Biochemist: The target is 6-phosphogluconolactonase from Heyndrickxia, possibly just one domain: MQVGEFAKLVNASKDTIRHYEEMKLLKPKWNKNRKDYQEKEVNDFQVIIELKEMGLSLKDIQLLFELKEKVGCGQVELFQGVYKKLIDQLDAVQKEEEILRRRKQALETQAKIIKGYL

The starting binder is a nanobody: QVQLQESGGGLVQAGGSLRLSCAASGGTLLISAMAWFRQAPGKAREFAAGINLWFGATDYEDSVKGRFTISRDNAKNTMYLQMNSLKPEDTAVYYCAAIVQRPFVDLAREENYDYWGKGTQVTVSS

The two are predicted to dock like this:
């Protein structure tokens, strides 16, 4: 399919798609003088979106895609690489959650005190 | 929407082999995983085998591991289940199922599957 149809299917702007191509996250084949987006590019895009929603950087996603290209699908090395990036991100999110939890407790405490003066 | 059609079921003697096929049509470009579930008479439907399309990861129920092999032909939008060394306890209706747009879900959980086929009967005689 052409880029216009692909953008519609994955609900993304052409600029976002072009950006991911520049980062080599999407590698559509050429058919004559036009890029041809197929099932592989749809699956790649869905994985990029999910990893971004989990908070992985585009650089980390790029490293995972490079690893997949190097070792191939169904390889333990790919699973180990993805697992490590997910665990690193989980650790980061847990630290942020603790910061937010402490901030929430502080606000609750101060709000109760001030409410007592109303 | 995704439509799934199973084929290749039938009657086979214990120790025999069957190959099930699941042809996908419709919005197949959004499929991120596919699986086979099976339901024996009077039992709950249970996971048999699944495949993640991006990772290439496969998962199998312990009772079929080493005997069943799941694979997919991406060009034909068709998933296969090669069933070897069949036993009478493998007798069931086998269902093809697909997950769309969610590449990071547990393949073995029935509730994660968005689309289901009608099923194909596999009967293994003693």

Where does it sit?

Structural biologist: On a mostly helical surface. Numbering each chain sequentially, the binder's CDR1 loop meets target L9 and E39. In CDR2, W54 rests against target N43, V47, F65 and K68, and in CDR3, F104 covers target V47, E50, L51 and M54. Every structure and outcome here reflects a model's prediction of the interface rather than a laboratory measurement.

Biochemist: What does L30->D do in CDR1?

Structural biologist: Predicted binding is stronger, so this becomes the baseline, the design we compare against. Leucine leans on target L9, whereas aspartate only grazes target L9, V42 and Q46. A greasy side chain seems unnecessary here, though no new bond explains the gain.

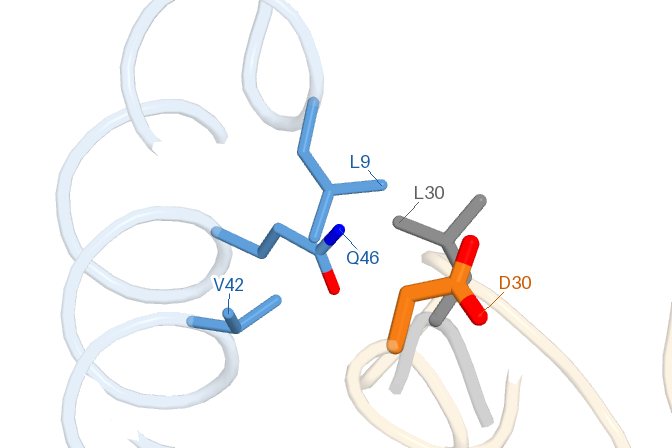
L30->D, with the old side chain gray, the new one orange, and target L9, V42 and Q46 blue. The close-ups each come from a single predicted structure, whose polar contacts are dashed; the description keeps to bonds found in a majority of the models.

Biochemist: And G56->D, in CDR2?

Structural biologist: It is inferior by the score, and the baseline stays. Glycine skims target C73 and G74; aspartate presses against C73, and binder F55 gains contact with target L78 and F79. Those added contacts leave the setback unexplained.

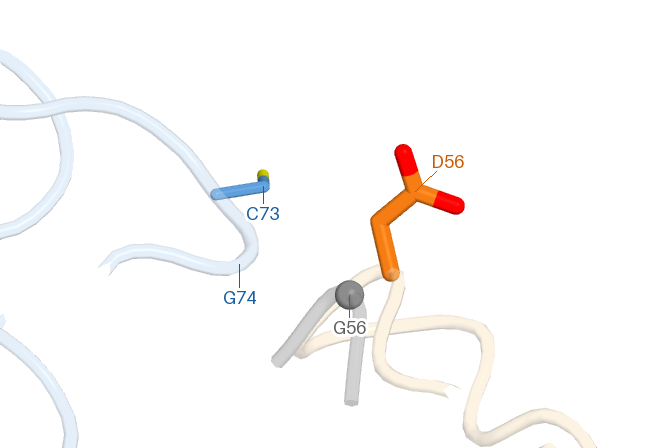
G56->D beside target C73 and G74.

Biochemist: What about T28->S + F55->H + R102->Q, one in each loop?

Structural biologist: Predicted binding is far weaker, with no reliable placement of the nanobody. In the baseline, T28 brushes target E39 and R102 has no steady partner, while F55 touches target V82 and forms a backbone hydrogen bond with target G74. Polar histidine may suit that hydrophobic spot poorly, but its effect isn't isolated.

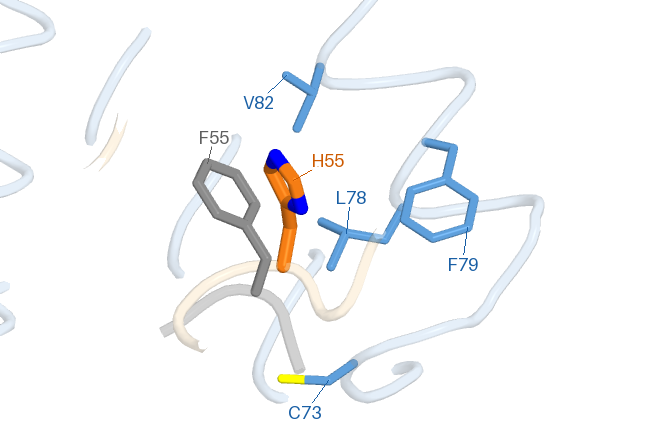
F55->H among target C73, L78, F79 and V82.

Biochemist: How does F104->Y fare in CDR3?

Structural biologist: It is predicted to be very harmful, and the pose becomes uncertain. Phenylalanine lies against target V47, E50, L51 and M54. Tyrosine adds only a hydroxyl, so I infer that this largely hydrophobic patch lacks room or a hydrogen-bonding partner for it.

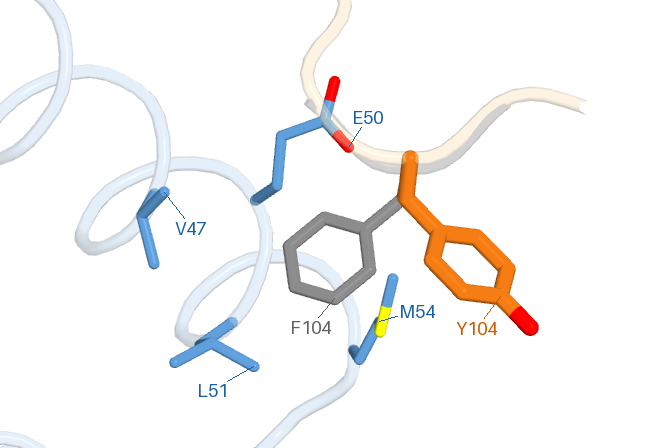
F104->Y laid onto the earlier pose, with target V47, E50, L51 and M54.

Biochemist: What happens with L29->A + A57->T + R102->L?

Structural biologist: That variant is far inferior by the score and cannot be placed with confidence. Beforehand, binder L29 contacts target M1 and E39, binder A57 contacts target F79, and binder R102 lacks a consistent contact. Trimming leucine could lose packing, and branched threonine could crowd the target's ring, but the causes can't be separated.

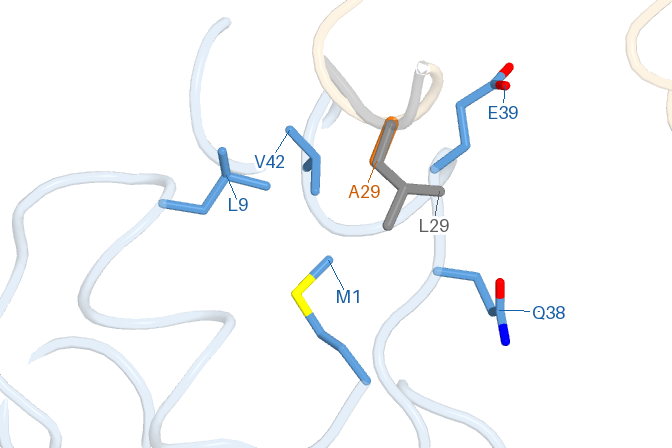
L29->A overlaid on the earlier pose, near target M1, L9, E39 and V42.

Biochemist: And P103->N, in CDR3?

Structural biologist: This substitution is predicted to be helpful and joins the baseline. Proline sits against target Q46, V47 and E50. Asparagine keeps the latter two contacts and hydrogen-bonds to E50 through both side chain and backbone. It supplies an amide and the backbone NH that proline lacks, which probably suits the glutamate. Binder L29 also picks up target L9.

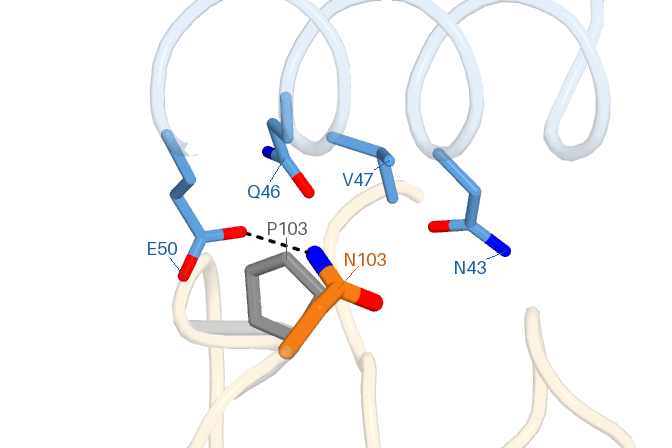
P103->N alongside target N43, Q46, V47 and E50.

Biochemist: What comes of D30->H + G56->R + F104->N?

Structural biologist: Much weaker predicted binding, without a trustworthy pose. Binder D30 only grazes target V42 and N43, as binder G56 does target C73 and G74. Replacing the well-packed F104 ring with a small polar amide is my main suspect, although the other substitutions may contribute.

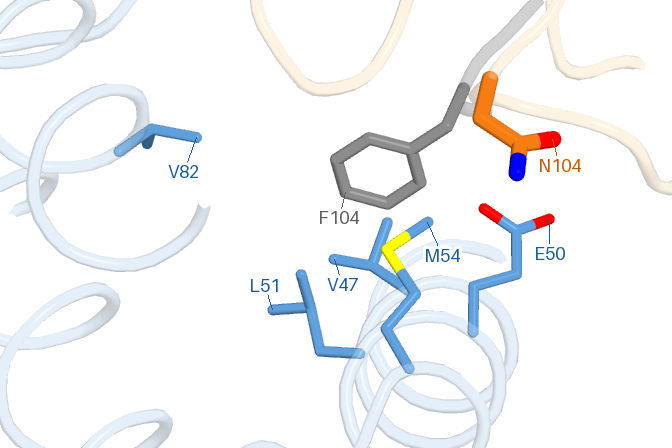
F104->N facing target V47, E50, L51, M54 and V82.

Biochemist: How about L29->A + D30->G + Q101->R?

Structural biologist: It is superior by the score, and all three carry forward. In CDR1, alanine touches target V42 where leucine touched L9 and E39, glycine remains marginal, and T28 gains a hydrogen bond to target E39. In CDR3, arginine keeps glutamine's contact with target Q46, bonds to it through the binder backbone, and hydrogen-bonds to the backbone of target L9. Its longer reach plausibly helps, but the credit belongs to the set.

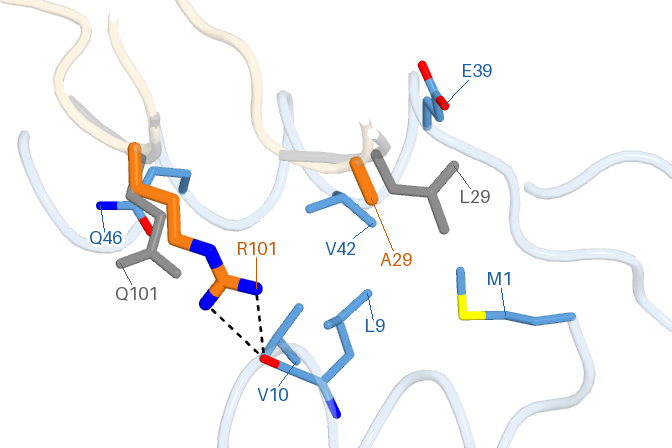
L29->A and Q101->R near target L9, E39, V42 and Q46.

Biochemist: What does R102->L + N103->D + F104->M do to CDR3?

Structural biologist: It is predicted to be severely harmful, leaving no dependable pose. Binder R102 brushes target E50, and binder N103 bonds to it. Removing a positive charge and adding a negative one could repel that glutamate, while flexible methionine may fill the hydrophobic patch less well than phenylalanine.

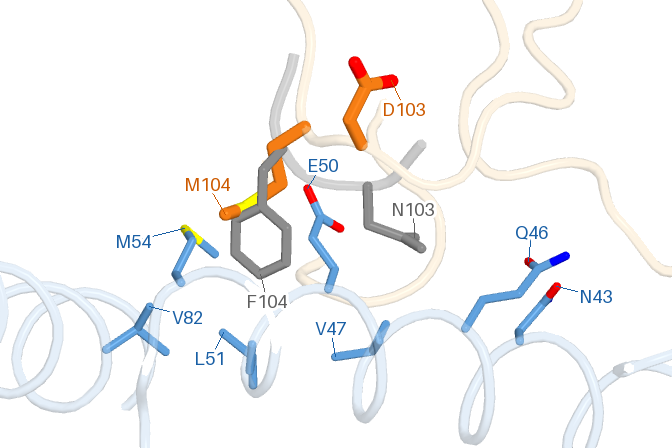
F104->M and N103->D with target V47, E50, L51 and M54.

Biochemist: And R109->D, further along that loop?

Structural biologist: It is predicted to be harmless but brings no gain, so the baseline keeps arginine. Neither residue steadily touches the target, which probably explains why reversing the charge matters so little.

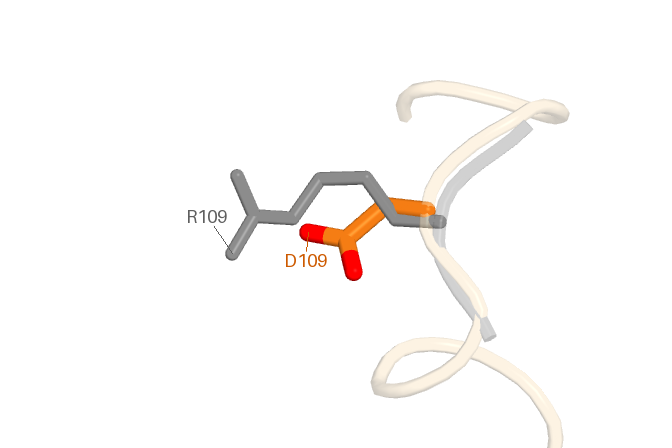
R109->D, with no target residue close enough to draw.

Biochemist: What about L53->Y, in CDR2?

Structural biologist: Predicted binding is essentially unchanged, and leucine stays. A glancing contact with target C73 gives way to one with target N43, and binder F55 gains target F79. Position 53 seems too peripheral for the ring to add much.

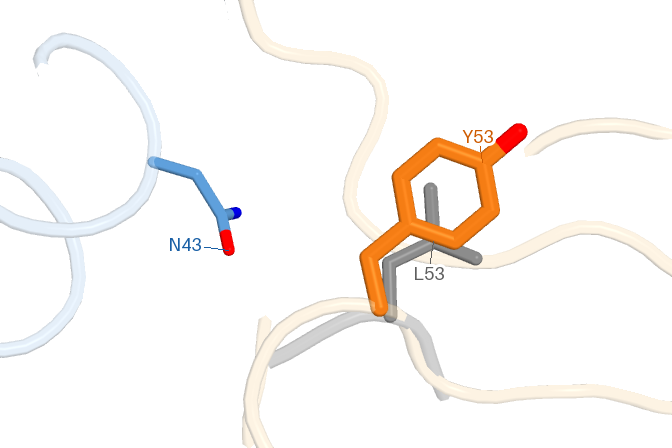
L53->Y near target N43.

Biochemist: How does N52->R + G56->D + D106->P turn out?

Structural biologist: Predicted binding is stronger, making this the baseline. Binder positions 52 in CDR2 and 106 in CDR3 have no steady target contact before or after. Binder D56 merely skims target C73, and binder F55 trades target V82 for F79. The contacts don't explain the gain, though altered loop shape might. G56->D alone is unfavorable on an earlier baseline, so the other changes may offset or alter its effect.

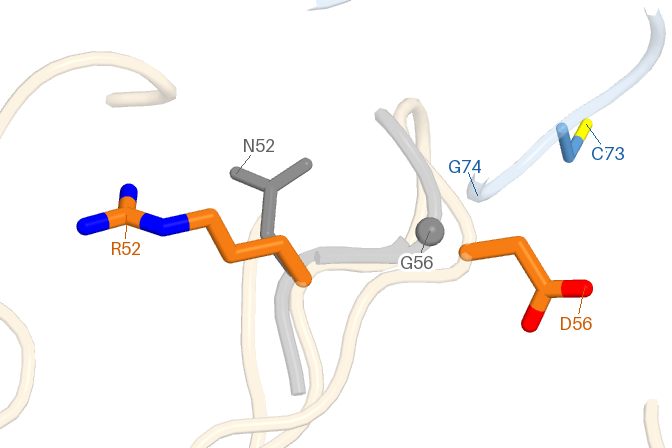
G56->D and N52->R, with target C73 and G74.

Biochemist: And R101->P + R102->G + N103->D?

Structural biologist: The variant is far inferior by the score, and its placement is unreliable. This CDR3 stretch otherwise hydrogen-bonds to target L9, Q46 and E50. Proline removes donors, glycine may loosen the loop, and aspartate would face a like charge. Any of these could matter.

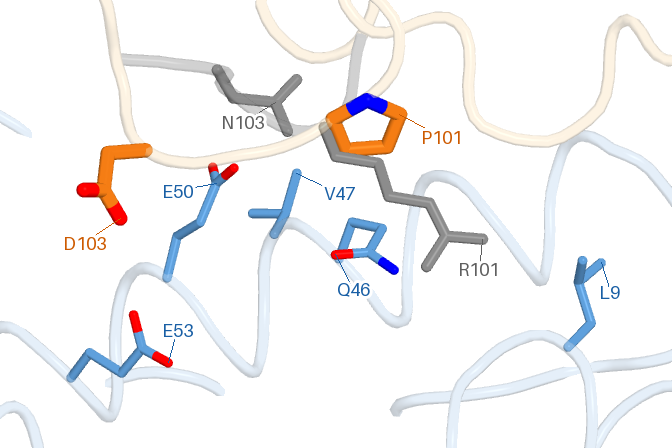
R101->P and N103->D beside target L9, Q46, V47 and E50.

Biochemist: What follows from W54->E + D56->N + R101->Y?

Structural biologist: Predicted binding is much weaker, and no convincing pose emerges. Binder W54 nestles against target D44, V47, F65 and K68, hydrogen-bonding to D44 and, through its backbone, K68. Glutamate would remove the ring and bring an acid near that aspartate. Tyrosine may also lose arginine's bond to target L9, while binder D56 has little contact to lose. No single cause is established.

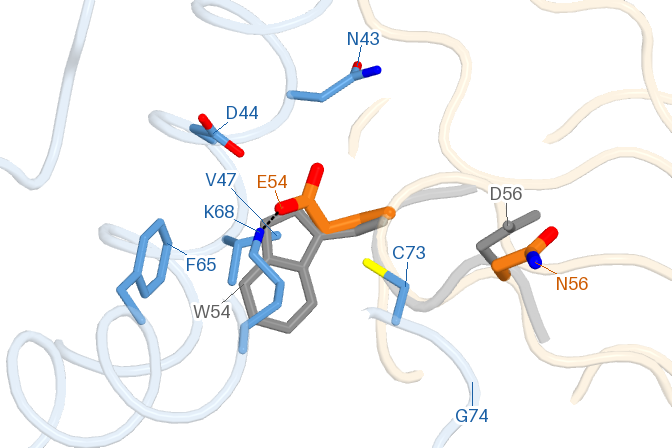
W54->E and D56->N among target D44, V47, F65, K68 and C73.

Biochemist: What about F55->Y + R102->M + F104->L?

Structural biologist: Together they are predicted to be very harmful, with the pose unresolved. Binder F55 rests on target L78 and F79, binder R102 grazes target E50, and binder F104 covers the patch around target L51. An added hydroxyl, a lost charge or a smaller hydrophobe could each spoil the fit.

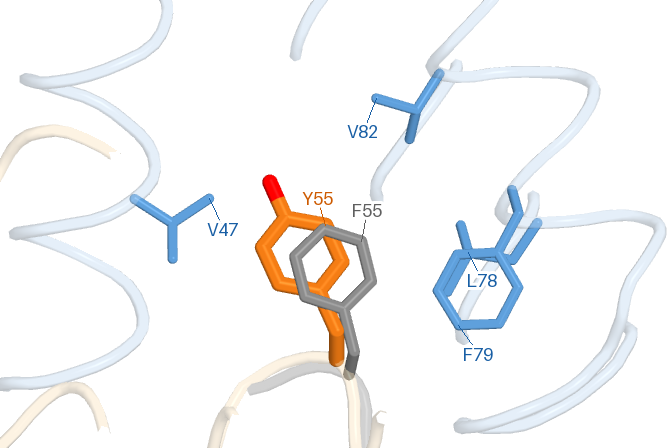
F55->Y next to target V47, L78, F79 and V82.

Biochemist: And N103->Y?

Structural biologist: By the score it is far inferior, so asparagine stays. Tyrosine spreads over target N43, Q46, V47 and E50, bonding to N43. The backbone bond to target E50 survives, but the side-chain bond goes. Binder T28 also loses its bond to target E39, and binder W54 loses packing with target D44 and its bond to target K68. The bulky ring seems to gain local contacts by disturbing others.

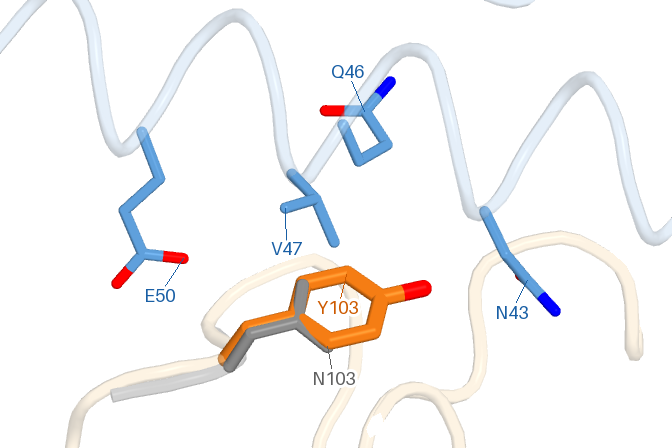
N103->Y against target N43, Q46, V47 and E50.

Biochemist: Which design is best overall?

Structural biologist: The one carrying L29->A + L30->G + N52->R + G56->D + Q101->R + P103->N + D106->P. Its modelled interface is confident, and its predicted binding is far stronger than the starting nanobody's.

Its sequence is: QVQLQESGGGLVQAGGSLRLSCAASGGTAGISAMAWFRQAPGKAREFAAGIRLWFDATDYEDSVKGRFTISRDNAKNTMYLQMNSLKPEDTAVYYCAAIVRRNFVPLAREENYDYWGKGTQVTVSS

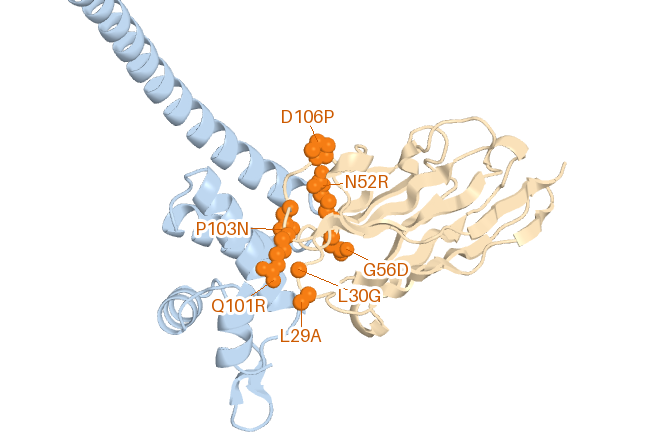
The final complex, with the target pale blue, the binder pale orange, and side chains that differ from the start as orange spheres.

Biochemist: So what does this target want from a binder?

Structural biologist: The predictions favor three aromatic anchors: binder W54 by target D44, V47 and F65, binder F55 on target L78 and F79, and binder F104 on target V47, L51 and M54. Of these, only F104 is tested alone. Beside it they favor a compact, neutral hydrogen-bond donor, N103, facing target E50. Long, donor-rich R101 with small residues at binder positions 29 and 30 is favored as a group, as is binder R52 with D56 and P106.

They disfavor tyrosine at binder position 103 or 104. Less certainly, because the evidence comes from combined substitutions, they argue against shrinking the anchors, making them more polar, or placing acids opposite target D44 and E50.